The target is a riboflavin kinase from the Patescibacteria group, or possibly one domain of it.

Target sequence: MYQFSGRVITGEGRGKKIGFPTANIDNQSLNLNYGVYLVELLIGAEKTYYQGLLHFGPKKTFNDIISTEIFIDKFSKEIYGQNLKIKVVKKIRNIKKFKNLEDLIRQMNRDKEYLK

Starting minibinder, 93 residues: SLREEISRRLDESQKLLNRIVELAAKLKAKPDEKIAKELKKLLRKFKKVLSKAVQLQLDVQDEKLEERIMRLHAIHVASFAIYEEYLRRKAAQ

The predicted pose of the binder on its target:
Amino acid sequence: MYQFSGRVITGEGRGKKIGFPTANIDNQSLNLNYGVYLVELLIGAEKTYYQGLLHFGPKKTFNDIISTEIFIDKFSKEIYGQNLKIKVVKKIRNIKKFKNLEDLIRQMNRDKEYLK
Amino acid sequence: SLREEISRRLDESQKLLNRIVELAAKLKAKPDEKIAKELKKLLRKFKKVLSKAVQLQLDVQDEKLEERIMRLHAIHVASFAIYEEYLRRKAAQ
Repeated sequence: MYQFSGRVITGEGRGKKIGFPTANIDNQSLNLNYGVYLVELLIGAEKTYYQGLLHFGPKKTFNDIISTEIFIDKFSKEIYGQNLKIKVVKKIRNIKKFKNLEDLIRQMNRDKEYLK
Repeated sequence: SLREEISRRLDESQKLLNRIVELAAKLKAKPDEKIAKELKKLLRKFKKVLSKAVQLQLDVQDEKLEERIMRLHAIHVASFAIYEEYLRRKAAQ
């Protein structure tokens, strides 16, 4: 089982605008193929695991070619600067391009079906 | 073909990266403003060329091309960190 850690850094906020706020992680050199993954994670010193969706790979941004972003299920607090310990559970799919916003949102809602 | 275009861009990225690694090693050994300026220029060009290949690869989903991208990106990150360290040391003076 692959595990990694990283610190939450400032993102561009695009996921927030479409109802999918994500935490950007300061580690883009994971020993993991690019993809979307089901994950479990610990936030800071908390002992309760959260579930999430990890997007690791290509992103269309001004600053970065590759990004590491996590949507954390049932979570809405600001965690900038906190350390996350992430356990990768399984790969859901490859990274995709989407022709429009509606297709992106539809896929992200489907991805959330992996969350319990 | 799209795979051939991606491969050509990755070949160009590799050539740029080879020069970047050379300049980064020189900059790490001895601060030099001319080397730092050239390194900055090459890092920007590399990012542009690789970014296009990465986006095209999403249309193909070829695992071998993706592995090339991952290796190139990792070396770029390491080289960029050397450039950033130079900037931090210069700013501390």

The site on the target is mostly loops. It offers nonpolar surface at Tyr34, Pro58, Ile65, Ile66 and Ile95, hydrogen-bonding groups at Asn63 and Asn94, and a positive charge at Lys97. The binder meets it with helix 2, helix 3 and the loop between them. All structures and binding outcomes here are computed, not measured. Each mutant is made from the incumbent, the best design so far, and compared with it.

## Mutant 1

K47R with M70F is predicted to be strongly deleterious. The binder's Lys47, on helix 2, hydrogen-bonds to the backbone of target Asn63, while its Met70, on helix 3, lies against target Asn33 and Tyr34. The mutant cannot be placed reliably, so its contacts are unknown.

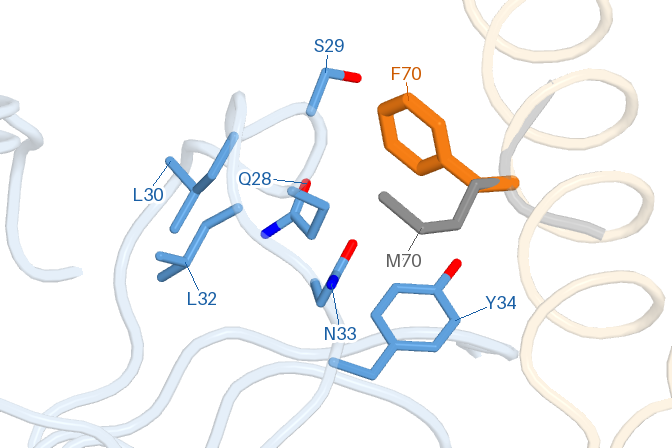
M70F is overlaid on the incumbent's pose, with the old side chain gray, the new one orange and target residues, including Asn33 and Tyr34, blue. In every panel, a dashed line is a polar contact in that particular model; some don't hold up in repeat predictions, and the text doesn't count them.

## Mutant 2

Together, K47L, S51T, L58K and H73M are far inferior by the score. No dependable complex emerges. Leucine cannot make the side-chain hydrogen bond of binder Lys47, and L58K puts a charge where the binder's Leu58 nestles against target Pro58, Ile95 and Lys97. Either could contribute.

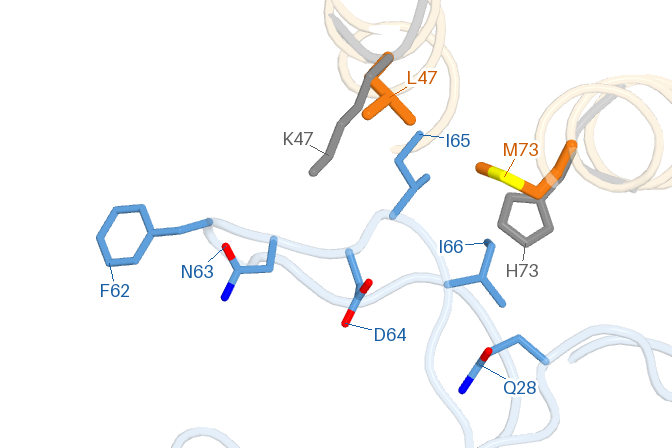
K47L and H73M are overlaid on the incumbent's pose near target Asn63, Ile65 and Ile66.

## Mutant 3

S51R, L56R, Q61L and E66Y are predicted to be highly deleterious as a set. The binder's loop residue Gln61 hydrogen-bonds to target Asn94 and the Ile95 backbone, which a leucine side chain cannot do. With the new pose uncertain, that is only a possible cause.

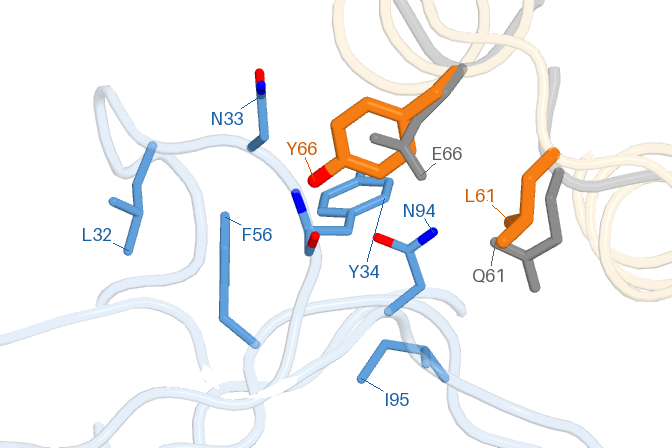
E66Y and Q61L are overlaid on the incumbent's pose near target Tyr34, Asn94 and Ile95.

## Mutant 4

Combining V54E, L58Y, D59N and E66A gives a design far inferior by the score. Its placement is unresolved, but D59N removes the charge that pairs with target Lys97, and V54E risks burying a carboxylate against nonpolar target Pro58 and Ile65.

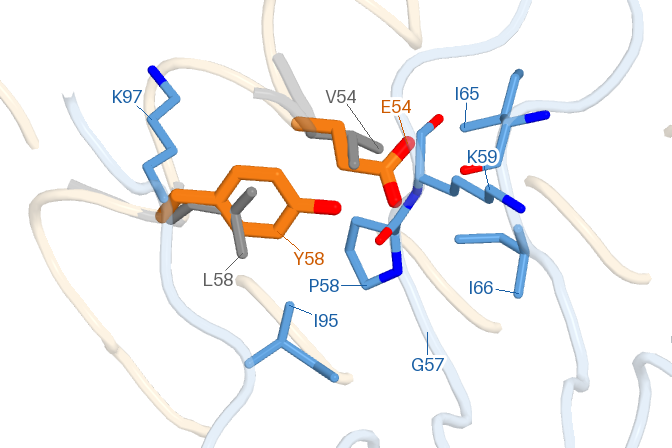
L58Y and V54E are overlaid on the incumbent's pose near target Pro58, Ile65 and Ile95.

## Mutant 5

The prediction for S51V, Q55L, L56R and I69V is strongly deleterious. Binder Gln55 bonds to target Lys97 through its own backbone, which leucine retains, and the other three positions only graze the target. These contacts do not explain the result, and no reliable new ones are available.

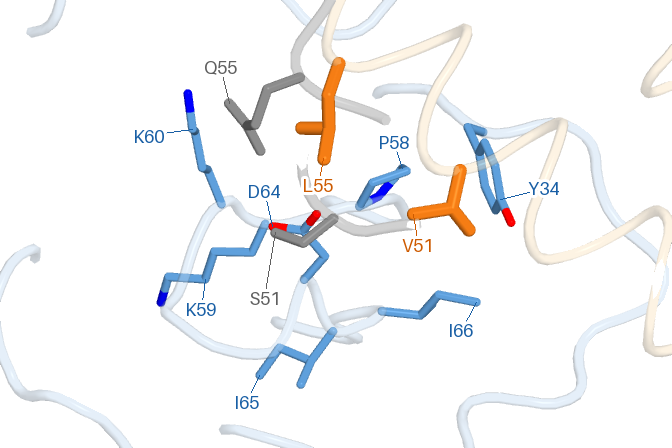
Q55L and S51V appear with target Pro58, Lys60 and Ile65.

## Mutant 6

L58R plus E66D is far inferior by the score. No trustworthy pose results. Arginine may be repelled by target Lys97, and the shorter aspartate may fail to reach target Tyr34, against which the binder's Glu66 rests.

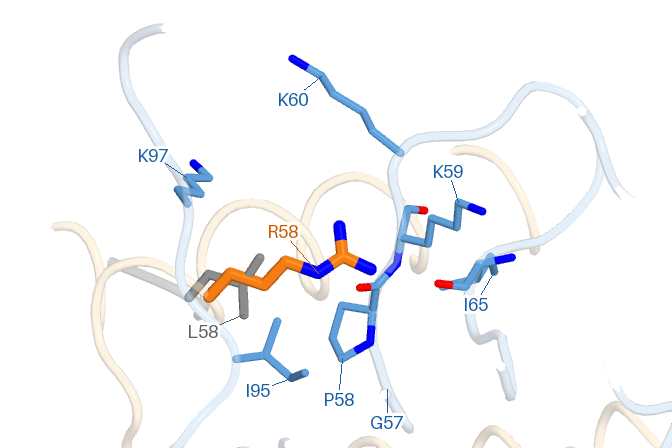
L58R is overlaid on the incumbent's pose near target Pro58, Ile95 and Lys97.

## Mutant 7

Q55W with M70R is predicted to be beneficial. On helix 2, Trp55 keeps the backbone hydrogen bond to target Lys97 and adds packing against target Lys60 and Lys97; a broad aromatic ring suits long, cationic side chains. On helix 3, Arg70 preserves methionine's contacts, reaches target Leu32 and hydrogen-bonds to target Asn33.

Elsewhere, binder Glu66 gains a hydrogen bond to the backbone of target Tyr34, binder Ile69 settles against that tyrosine, and binder Gln61 packs against target Asn94. Either edit or both may account for the gain, and both are carried into the new incumbent.

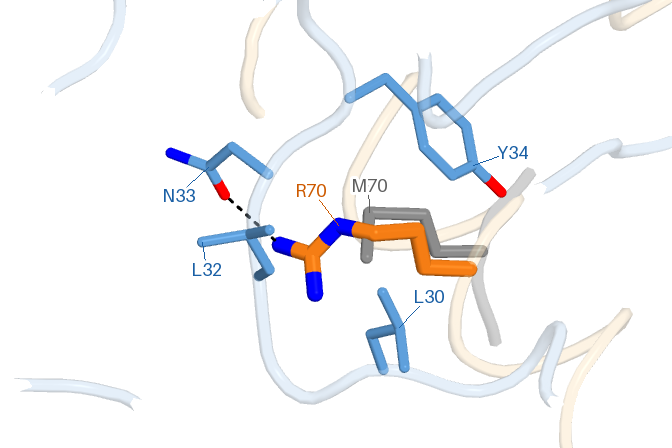
M70R appears with target Leu32, Asn33 and Tyr34.

## Mutant 8

With K48R, V54I, L58H and A74V, the design is far inferior by the score. Binder Val54 and Leu58 both touch target Pro58, whereas the other two positions make little or no contact. Extra bulk and a polar ring may disturb that patch, though no credible complex is available to check.

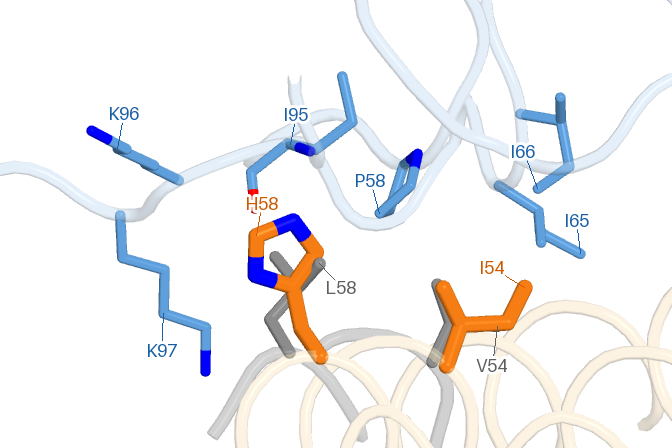
L58H and V54I appear with target Pro58, Ile65 and Ile95.

## Mutant 9

V54A, E67K, H76Y and F80K together are superior by the score. The binder's smaller Ala54 still touches target Pro58 but gives up target Ile65. That isoleucine now meets binder Phe46 and Tyr76, although the earlier histidine made no lasting contact. Aromatic rings may cover this hydrophobic side chain better than valine does, but no edit is tested alone. Binder Lys67 and Lys80, like their predecessors, have no consistent target partner. All four edits join the incumbent.

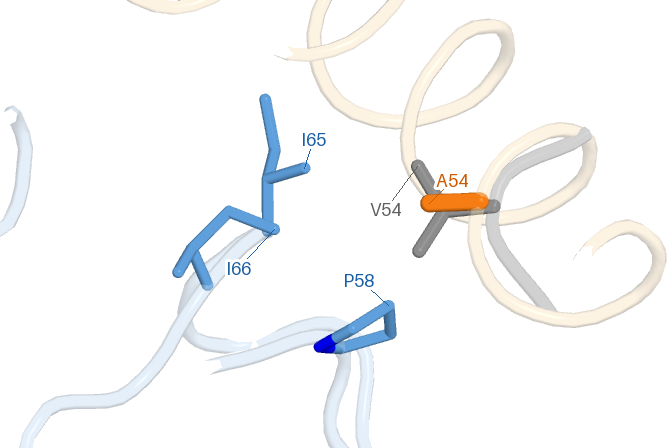
V54A appears with target Pro58, Ile65 and Ile66.

## Mutant 10

K47T, S51V, A54M and L58Y are predicted to be severely deleterious in combination. In the incumbent, Lys47 bonds to the backbones of target Phe62 and Asn63, and binder Ser51 touches that phenylalanine. The mutant's pose is uncertain, but threonine is probably too short for those bonds, and methionine and tyrosine may crowd target Pro58.

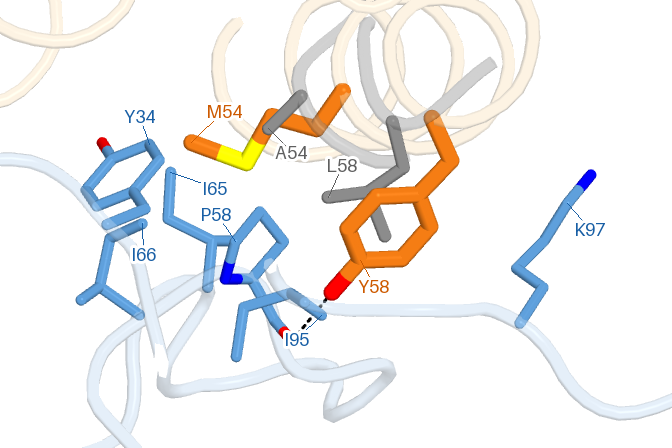
L58Y and A54M appear with target Pro58, Ile65 and Ile95.

## Mutant 11

L56E with R70K is predicted to be neutral. Binder position 56 only brushes target Lys97 either way. The binder's Lys70 keeps the contact with target Tyr34 and the bond to the Leu32 backbone, trading the bond to target Asn33 for one to the Leu30 backbone. Binder Phe46 loses target Ile65. Either flexible cation seems to suit this loop, but the incumbent stays, with Arg70.

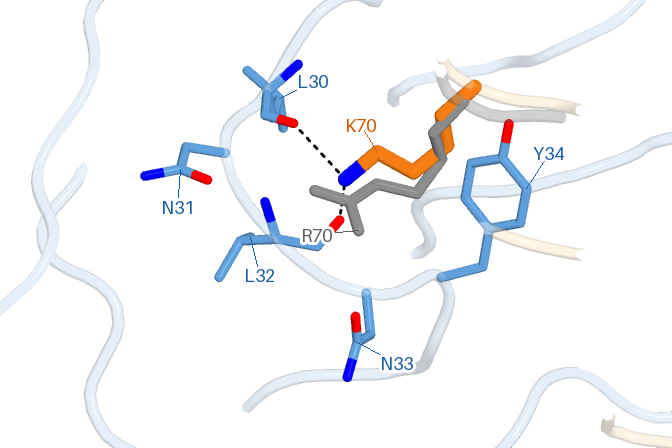
R70K appears with target Leu30, Leu32, Asn33 and Tyr34.

## Mutant 12

The mutant carrying K47Y, L58T, D59N and R70W is far inferior by the score. It yields no convincing complex. Plausible costs include losing the salt bridge to target Lys97 and replacing both cations that hydrogen-bond to the target's loop backbones.

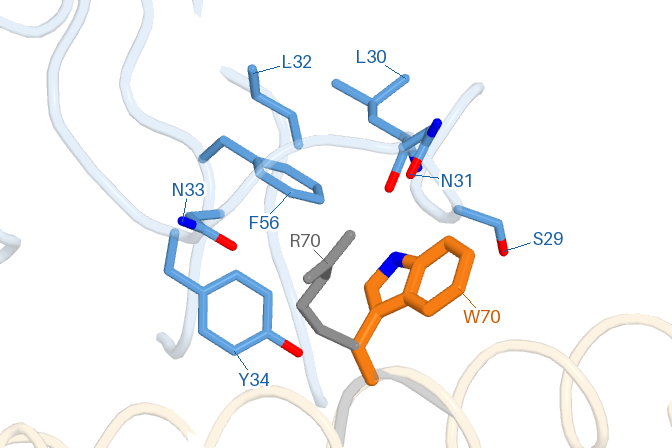
R70W is overlaid on the incumbent's pose near target Leu32, Asn33 and Tyr34.

## Mutant 13

Pairing K47I with D59S is predicted to be strongly deleterious. Binder Ile47 loses lysine's hold on target Phe62, Asn63 and Ile65, while binder Ser59 offers target Lys97 a hydrogen bond in place of a salt bridge. The binder's Phe46, Leu50 and His73 also let go of target Ile65. New contacts, from binder Ser51 to target Asp64 and binder Ala54 to target Ile66, apparently do not compensate.

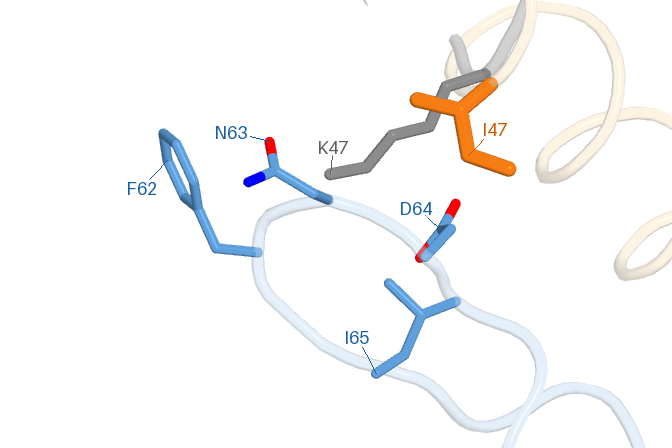
K47I appears with target Phe62, Asn63, Asp64 and Ile65.

## Mutant 14

E66Y and A74Y leave the design far inferior by the score. Binder Glu66 packs against and hydrogen-bonds to target Tyr34, while binder Ala74 just reaches target Ser29. Two large rings may not fit here, though the modelled pose is too uncertain to tell.

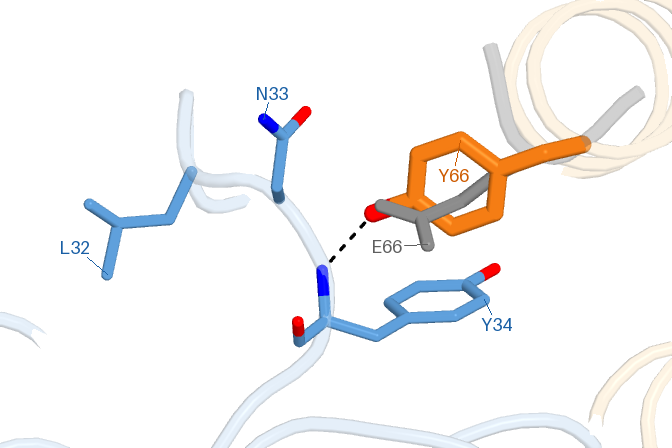
E66Y appears with target Leu32, Asn33 and Tyr34.

## Mutant 15

For S51V with L58M, the prediction is strongly deleterious. Binder Val51 keeps target Phe62 and adds Ile65, while binder Met58 keeps all of leucine's partners and adds target Lys96. Binder Phe46 loses target Ile65, but that also happens in the neutral mutant 11, so the contacts leave the drop unexplained. Touching more residues need not improve a design.

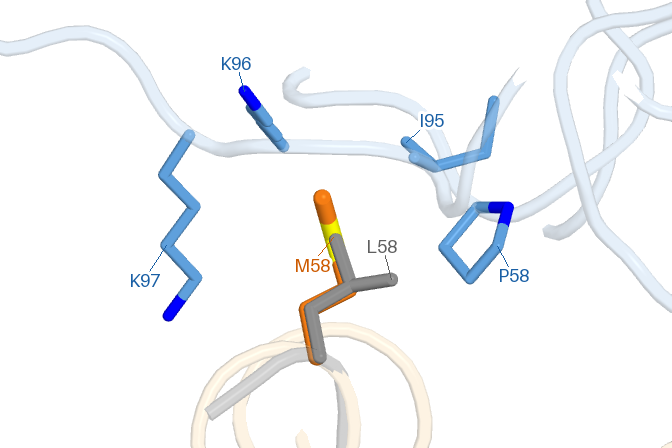
L58M appears with target Pro58, Ile95, Lys96 and Lys97.

## Mutant 16

A54S, D59Y, A74T and Y76F are jointly far inferior by the score. The mutant has no reliable placement. Losing the charge that faces target Lys97 may matter, as may setting a hydroxyl beside nonpolar target Pro58.

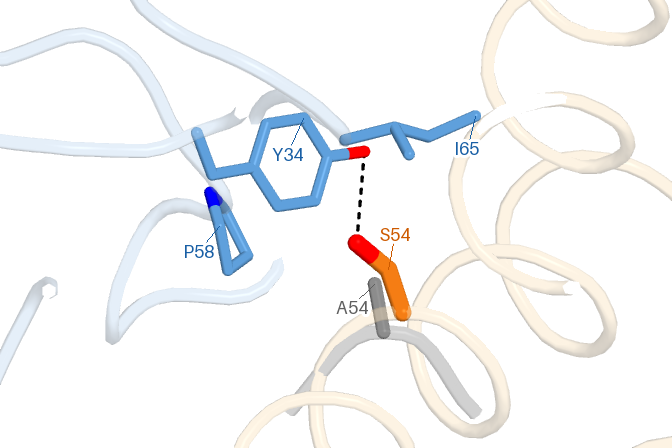
A54S appears with target Tyr34, Pro58 and Ile65.

## The best design and what the target wants

The best design is mutant 9, which carries V54A, Q55W, E67K, M70R, H76Y and F80K. It is far superior to the start by the score, and its interface is predicted with confidence.

Final sequence: SLREEISRRLDESQKLLNRIVELAAKLKAKPDEKIAKELKKLLRKFKKVLSKAAWLQLDVQDEKLEKRIRRLHAIYVASKAIYEEYLRRKAAQ

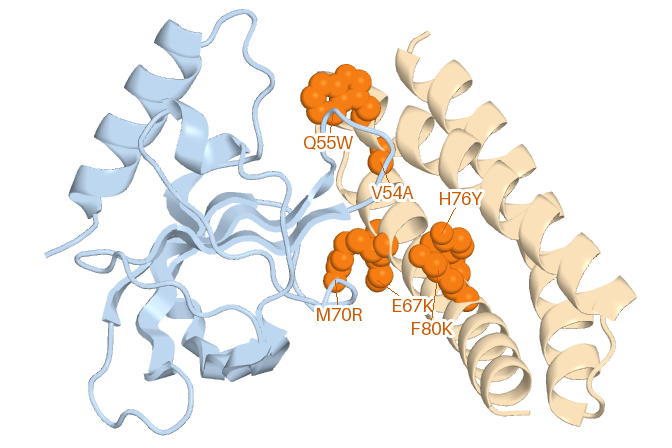
The final complex shows the target in pale blue, the binder in pale orange and side chains that differ from the start as orange spheres.

The predictions favor a hydrophobic center, with binder Phe46, Leu50, His73 and Tyr76 around target Ile65, and a small Ala54 and an aliphatic Leu58 from the binder against target Pro58. Beside it, they favor an aromatic Trp55 against target Lys59, Lys60 and Lys97, and an acidic Asp59 on the binder to pair with that last lysine.

Around this center, they favor hydrogen bonds to the target's loops. On the binder, that means Lys47 for the target's Phe62 and Asn63 backbones, Gln61 for target Asn94 and Ile95, Glu66 for target Tyr34, and arginine or lysine at position 70 for the loop around target Leu32.

They argue against replacing binder Lys47, Leu58, Asp59 or Glu66, even conservatively, and against enlarging binder Ser51, Ala54 or Ala74 or putting an aromatic ring at position 70. Every mutant combines edits, so these cautions rest on recurring patterns and do not establish the effect of any single residue.